# Nanobody substitutions against a DNA methyltransferase surface

A lysine at the end of a helix stands between two kinds of surface on methylated-DNA--[protein]-cysteine S-methyltransferase, the target here. On one side lie small alanines, and on the other a positively charged loop. The binder was a nanobody, whose three recognition loops are called CDR1, CDR2 and CDR3. All structures and binding effects described here came from computation, and none should be taken as an experimental result.

Target sequence: MQITDFERKVYAACSKIRKGRVSTYVEIARAIGNPNASRAVGNALNKNPFRKVPCHRVVCSDGRIGGFAHGPKRKRIILEKEGVGTEKGRIRDFGRAFQPLR

Starting nanobody: QVQLVESGGGSVQAGGSLRLSCAASGSTFNPLSMAWFRQAPGKGREGVAVIDVLTGYADAVKGRFTISQDNAKNTLYLQMNSLKPEDTAMYYCAAGIFTYDDSGRFSASDADYWGQGTQVTVSS

Folding the sequences together gives this model.
């Protein structure tokens, strides 16, 4: 499987987000040592080839749900099944749902 | 084909230390994550520590065990300090994509490759 070293780090960091929690594109960028690369993180997650990697758990730092390879409706459905509340395109109670990656 | 070979197990008194190694071999071996699992008699395999860009530890070993990698990530280590009798188990090296449940645990079912295991016995 051909993925870049950057993409590999993104997927590994994303895998650390617990079920029932979310993290952010910015937090992944910081965790992998490339703090200015949050847009590139989003691109990598959109292209994720691994079914196990929980890309749906990555949202915007302002609490907006953001994009998803399979569409935002499906992202909301999966998040709600995992116990992460959503409302009007945002994570309900974002501060409580947020998981830092340290 | 990928092979993982553990070494460094043995018997030690409580409070002692051991360092486990896992040599990985095989062409194109490039897993997203590597991990240590352990299995005590009569129990399932439980996650102990996981590494790639970040590290993670089971609560029972935090502060006592350290996972690390060396030289192009072909060798995985587990430094085990302040060992307790309850750490007695067969320890396994694993590679795969490990994800966390709502309790912060990662599962043996996520492993794509396993080593044969190395026994650690801690006497009181």
């Amino acid at each position: 499987m051909q993925i870049t070293d950057f993409e590999r780090k993104v997927y590994a960091a994303c895998s650390k987000i617990r079920k029932g929690r979310v993290s952010t594109y910015v937090e992944i960028a910081r965790a992998i040592g490339n703090p200015n690369a949050s847009r590139a993180v989003g691109n990598a997650l959109n292209k994720n080839p691994f079914r196990k990697v929980p890309c749906h758990r990555v949202v915007c730092s302002d609490g907006r749900i953001g994009g998803f390879a399979h569409g935002p409706k499906r992202k909301r459905i999966i998040l709600e099944k995992e116990g992460v509340g959503t409302e009007k395109g945002r994570i309900r109670d974002f501060g409580r749902a947020f998981q830092p990656l340290r | 084909q990928v092979q993982l070979v553990e070494s460094g197990g043995g018997s030690v008194q409580a409070g002692g230390s051991l360092r486990l190694s896992c040599a990985a071999s095989g062409s194109t071996f490039n897993p997203l994550s590597m991990a240590w699992f352990r299995q005590a008699p009569g129990k399932g395999r439980e996650g102990v520590a996981v590494i790639d860009v970040l590290t993670g530890y089971a609560d029972a070993v935090k502060g006592r065990f350290t996972i690390s990698q060396d030289n192009a990530k072909n060798t995985l280590y587990l430094q085990m300090n302040s060992l307790k009798p309850e750490d007695t188990a067969m320890y396994y090296c694993a590679a795969g994509i490990f994800t966390y449940d709502d309790s912060g645990r990662f599962s043996a079912s996520d492993a794509d490759y396993w080593g044969q295991g190395t026994q650690v016995t801690v006497s009181s």

Both chains are numbered sequentially, without an antibody numbering scheme. In the starting model, CDR1 met target R8 and F50. CDR2 lay along target A12, A13 and K16, the lysine in question, and reached the end of the target chain. CDR3 touched target K16, R18, K19, F50 and K52.

Every substitution was made in the nanobody. Each variant was built from and compared with the reference, meaning the best design up to that point, initially the starting nanobody.

## 1. D101E

D101, in CDR3, only grazed target R18 and K19. Replacing it with glutamate was predicted to make binding worse, so the reference stayed. The variant had no reliable pose. Since glutamate keeps the negative charge and adds a methylene, length or flexibility may have mattered here.

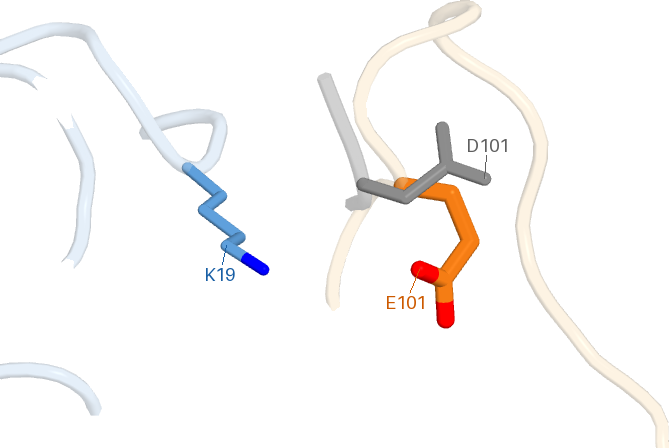
D101E is shown near target K19, with the old side chain in gray, the new one in orange and target residues in blue. Each close-up shows one of several predicted models, with close polar atoms joined by dashes; a bond that most other predictions lack is treated as absent in the text.

## 2. N30W

N30, in CDR1, rested against target R8 and hydrogen-bonded to it through both side chain and backbone. Tryptophan here was expected to reduce affinity and was not kept. The complex could not be modelled with confidence. An indole can stack against arginine, but it probably could not replace the compact amide's hydrogen bond.

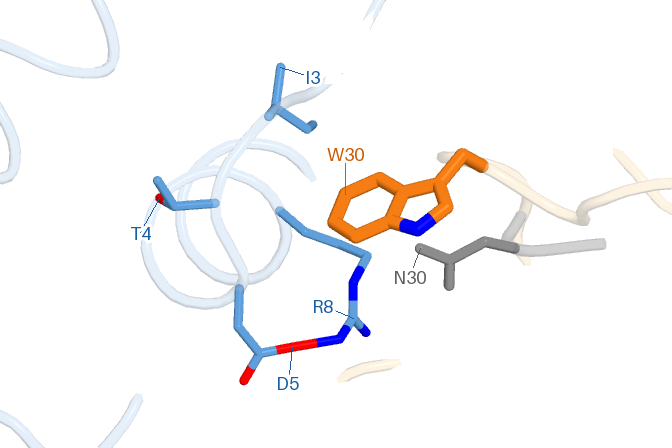
N30W is shown with target I3, T4, D5 and R8.

## 3. L54Y

The CDR2 residue L54 lay against target K16, L101 and R102. With tyrosine in its place, the nanobody was predicted to bind worse, and the reference was unchanged. No dependable pose emerged. Those target side chains offer nonpolar carbon surface, where a long ring tipped with a hydroxyl may have been awkward to accommodate.

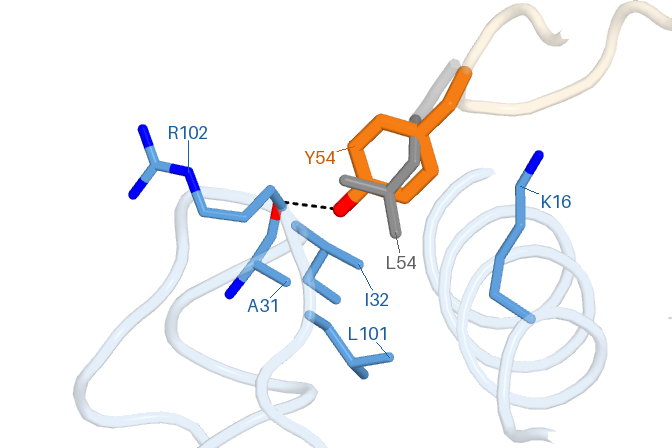
L54Y is shown among target K16, A31, I32, L101 and R102.

## 4. L32W/Y100S

L32, in CDR1, touched target R8 and F50. Y100, in CDR3, leaned on target K16 and R18 and shared a backbone hydrogen bond with target K19. The pair of substitutions was expected to reduce affinity and was dropped. Its placement on the target was uncertain. Crowding by tryptophan or loss of the tyrosine ring could each have been responsible.

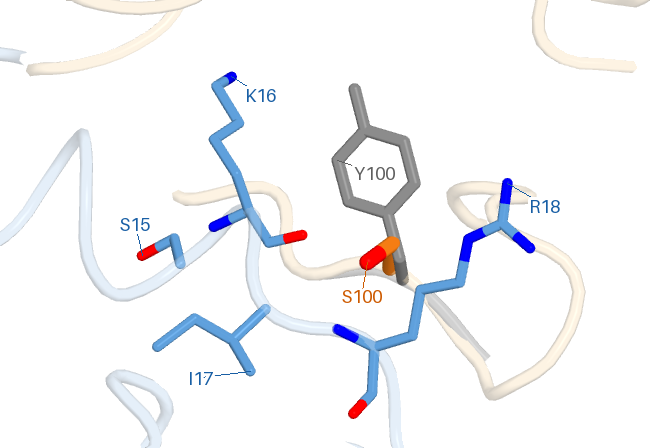
Y100S is shown with target S15, K16, I17 and R18, with the variant laid onto the earlier design's pose.

## 5. D101Q

This variant put a neutral amide in place of D101, which lightly touched target R18 and K19. The prediction was for worse binding, so aspartate remained. No trustworthy pose was found. Glutamine and glutamate are both longer than aspartate, which suggested that a short side chain suited this spot, perhaps aided by a negative charge near the basic loop.

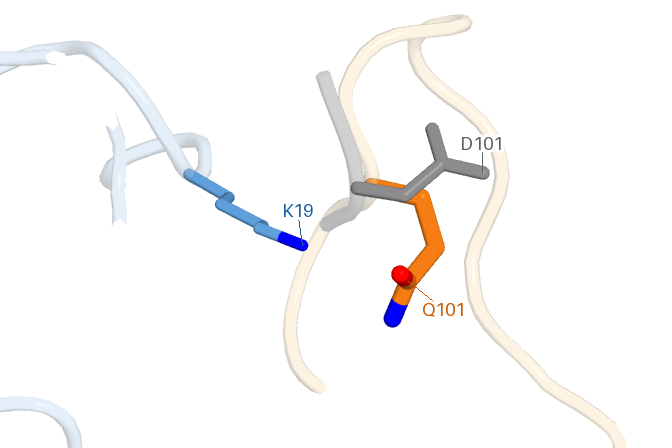
D101Q is shown beside target K19.

## 6. D52E/G104A

D52, in CDR2, sat against target A12, while G104, in CDR3, just brushed target R18. Enlarging both was predicted to make the nanobody bind worse, and neither substitution was retained. The model did not settle on an arrangement. Glutamate may have been too long beside the helix, or alanine may have restricted a turn that needed glycine.

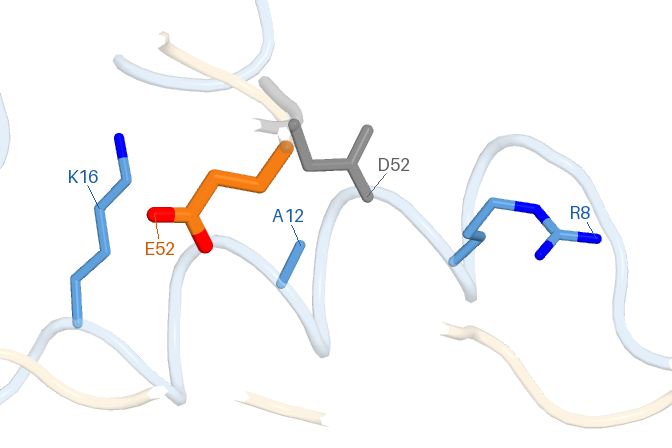
D52E is shown with target R8, A12 and K16.

## 7. L54F/D102S

L54 contacted target K16, L101 and R102, whereas D102, in CDR3, made only glancing contact with target R18 and K19. Together these substitutions were expected to enhance affinity greatly, and the variant became the reference.

F54 lay against target A13, K16, A31 and R102, and S102 stayed at the fringe of the interface. The nanobody's V53 gained contact with target K9 and lost it with target I32. The phenyl ring plausibly suited the alanine methyl groups and the carbon stems of the basic residues, although this comparison could not divide the credit between the substitutions.

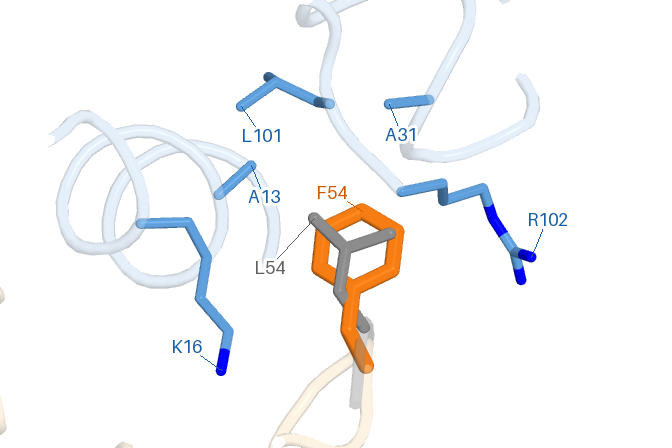
L54F is shown among target A13, K16, A31, L101 and R102.

## 8. F54T

In the new reference, F54 covered target A13, K16, A31 and R102. Threonine here was predicted to bind far worse, so phenylalanine stayed. The variant could not be placed reliably. A small polar side chain presumably left much of that patch uncovered, with nothing in this sequence to compensate.

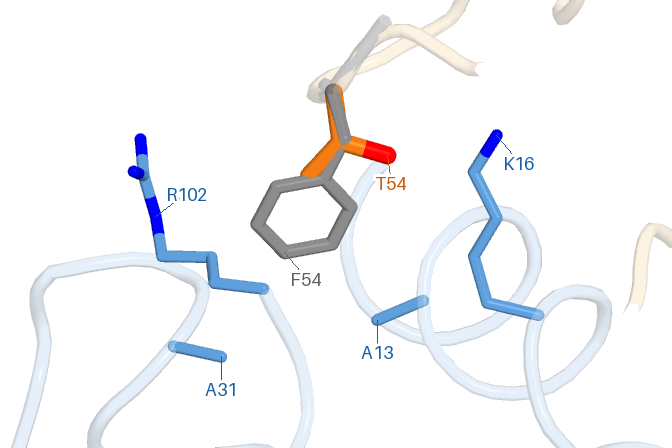
F54T is shown with target A13, K16, A31 and R102, with the variant overlaid on the earlier design's pose.

## 9. S102D

S102 only skimmed target R18 and K19. Restoring aspartate was expected to reduce affinity, and the reference kept its serine.

D102 made the same faint contacts, and the nanobody's I97 gained one with target V53. These contacts did not explain the result. The reversal did show that serine contributed in the presence of F54, and that an acid near basic residues is not automatically favored.

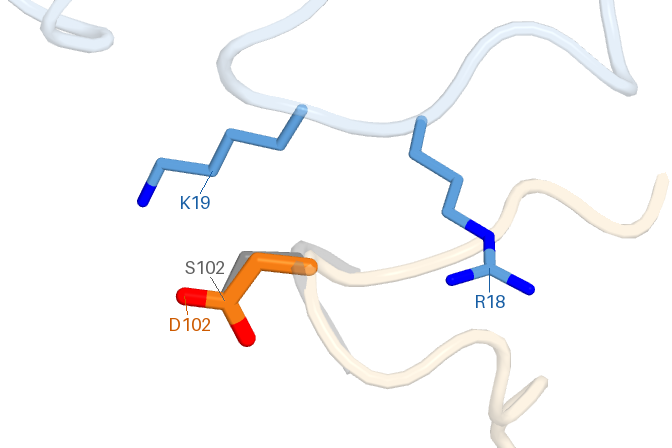
S102D is shown near target R18 and K19.

## 10. F54Y/S109L

F54 rested on target A13, K16, A31 and R102, while S109, in CDR3, had no steady target contact. The double variant was predicted to bind much worse and was set aside. It yielded no convincing pose. As in variant 3, a tyrosine hydroxyl may have fitted poorly at position 54, but an effect of leucine on CDR3 could not be excluded.

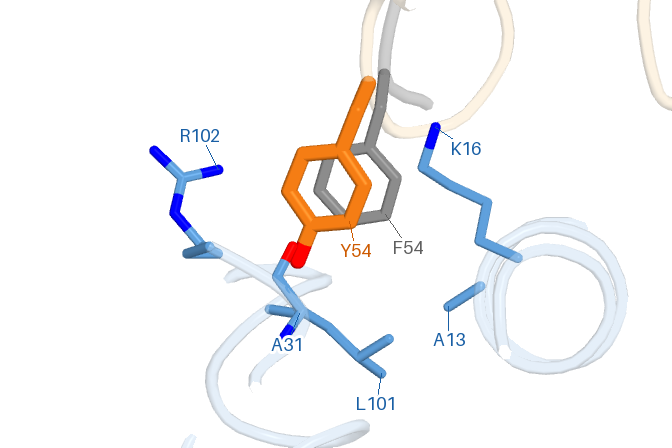
F54Y is shown among target A13, K16, A31, L101 and R102.

## 11. D52N

In the reference, D52 touched target A12 and formed a salt bridge with target K16. Asparagine was expected to enhance affinity, and this variant became the reference.

N52 kept the contact with target A12 and hydrogen-bonded to its backbone. The nanobody's T55 gained a backbone hydrogen bond to target K16, while Y100 lost a hydrogen bond to that lysine. An amide can donate to a backbone carbonyl, which a carboxylate cannot, and this may have outweighed an exposed salt bridge.

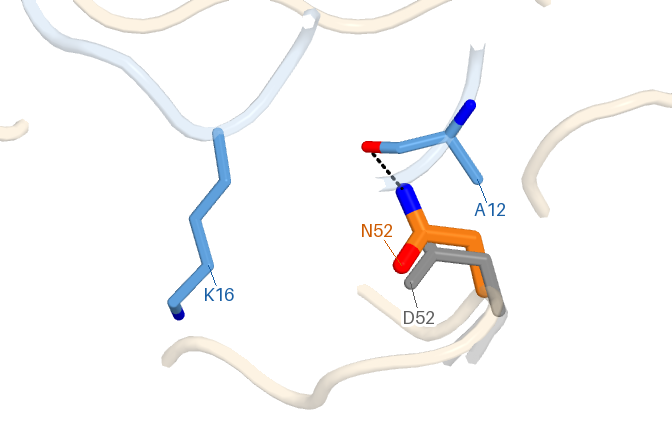
D52N is shown with target A12 and K16.

## 12. F54T

With N52 in place, F54 contacted target A13, K16, A31, L101 and R102. Exchanging it for threonine was expected to reduce affinity sharply, so the reference held. T54 hydrogen-bonded to target K16 but lost the ring's nonpolar contacts. In this background, the new bond apparently did not make up for that surface.

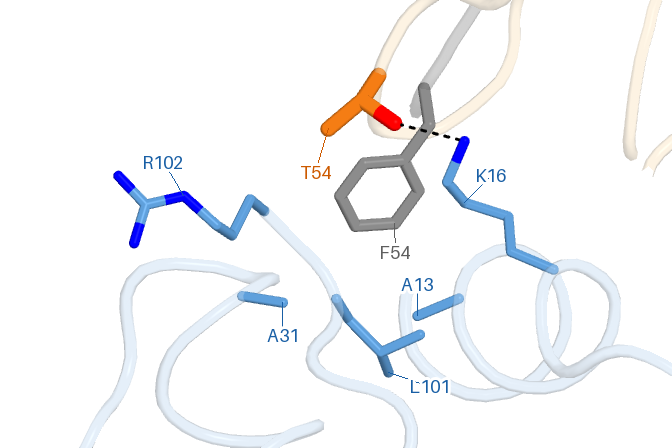
F54T is shown among target A13, K16, A31, L101 and R102.

## 13. P31G/T99S

The backbone of P31, in CDR1, hydrogen-bonded to target R8. T99, in CDR3, made marginal contact with target S15, K52 and P54. Far worse binding was predicted for the pair, which was discarded. No pose was well supported. Trading rigid proline for flexible glycine may have loosened CDR1, though neither substitution was tested alone on this reference.

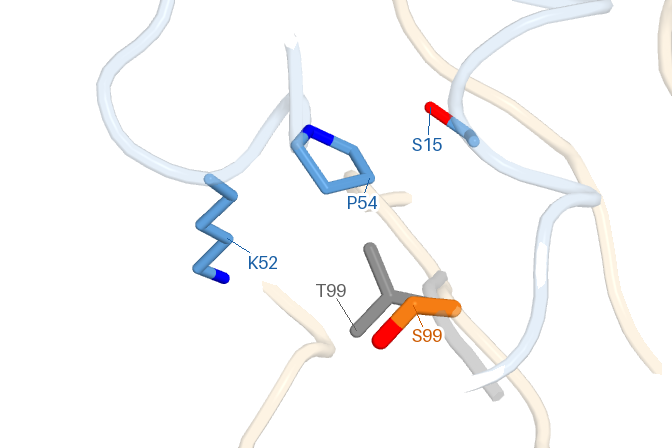
T99S is shown with target S15, K52 and P54, with the variant superimposed on the earlier design's pose.

## 14. F54T/T99S

F54 lay across target A13, K16, A31, L101 and R102, and T99 grazed target S15, K52 and P54. This combination was predicted to bind better and became the reference.

T54 hydrogen-bonded to target K16, and S99 now rested against target K16 and R18. The nanobody's Y100 gained backbone hydrogen bonds with target K16 and Q99 and lost contact with target R18. Nanobody V53 moved from target A12 to A13, and T55 lost its bond to target K16.

This variant differed from variant 12 only by T99S, so serine made the difference when T54 was present. Removing a methyl group may have let CDR3 settle into a new position.

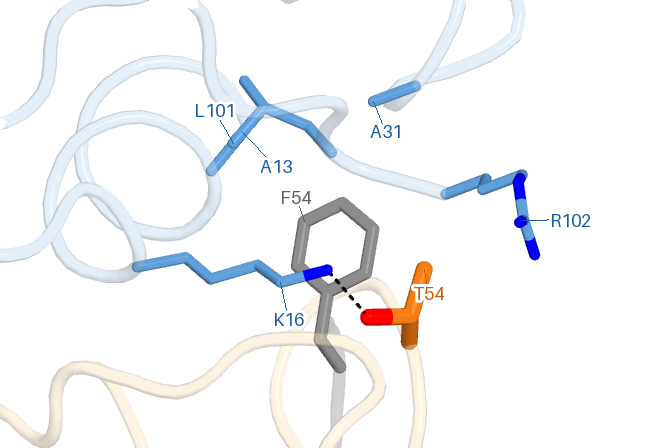
F54T is shown with target A13, K16, A31, L101 and R102.

## 15. N52D

N52 sat against target A12 and hydrogen-bonded to its backbone. A return to aspartate was expected to reduce affinity greatly, and asparagine was retained. The variant lacked a reliable pose. In agreement with variant 11, this position seemed to favor a hydrogen-bond donor over a negative charge.

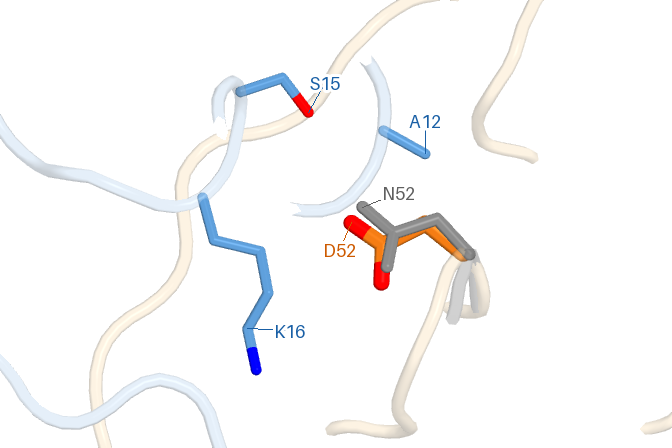
N52D is shown with target A12, S15 and K16, with the variant laid onto the earlier design's pose.

## 16. F98Y

F98, in CDR3, had only light contact with target S15 and K16. Adding a hydroxyl to its ring was predicted to make binding far worse, leaving the reference as it was. The complex could not be confidently modelled. So little contact offered no explanation, though the ring may have helped shape the loop.

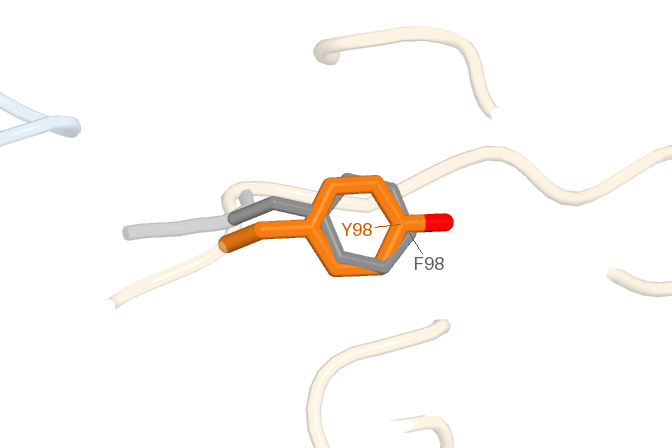
F98Y is shown overlaid on the earlier design's pose, with no target residue close enough to be drawn.

## 17. N52K/Y100L

N52 touched target A12 and bonded to its backbone. Y100 lay against target K16 and made backbone hydrogen bonds with target K16 and Q99. The two substitutions were expected to reduce affinity substantially and were not adopted. No credible pose resulted. Lysine may have been repelled by target R8 and K16, or leucine may have replaced the ring poorly.

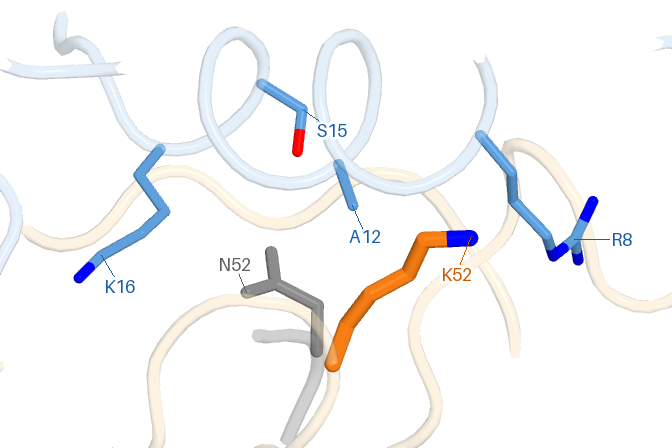
N52K is shown with target R8, A12, S15 and K16, with the variant superimposed on the earlier design's pose.

## What the predictions favor at this site

The best design was variant 14, which carried D52N/L54T/T99S/D102S relative to the start. It was predicted to bind far better than the starting nanobody, with moderate confidence in the modelled interface.

Final nanobody: QVQLVESGGGSVQAGGSLRLSCAASGSTFNPLSMAWFRQAPGKGREGVAVINVTTGYADAVKGRFTISQDNAKNTLYLQMNSLKPEDTAMYYCAAGIFSYDSSGRFSASDADYWGQGTQVTVSS

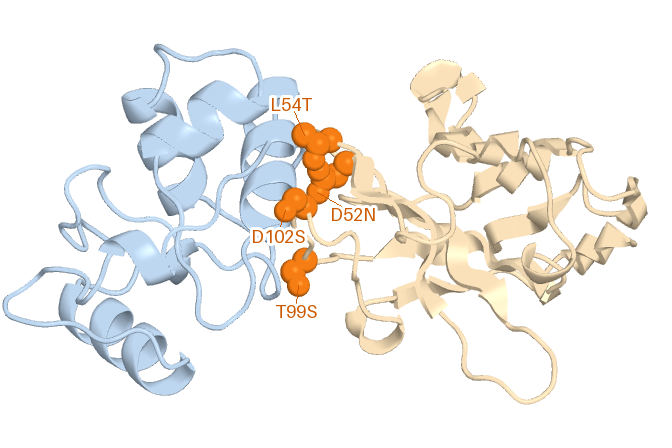
The whole final complex is shown with the target in pale blue, the binder in pale orange and side chains that differ from the start as orange spheres.

Target K16 was the hub of this interface, met by nanobody T54, S99 and Y100. In CDR1, N30 and P31 hydrogen-bonded to target R8, and L32 touched target Y11 and F50. In CDR2, N52 bonded to the backbone of target A12, and V53 lay against target K9 and A13. In CDR3, I97 touched target K52 and V53, D101 and D112 formed salt bridges with target R18 and K52 respectively, and the backbone of R105 bonded to target R18.

In the nanobody, the predictions favored compact amides at 30 and 52, aspartate at 101, serine at 102 and phenylalanine at 98. Position 54 depended on context: phenylalanine was preferred alongside T99, while threonine did well only together with S99. L32, P31 and Y100 are reasonable to keep, although each was replaced only as part of a pair.

The predictions argued against tryptophan at 30, tyrosine at 54 or 98, longer side chains at 101, and aspartate at 52 or 102. Basic as this surface is, they favored well-placed neutral hydrogen bonds and a few specific salt bridges over simply adding negative charge.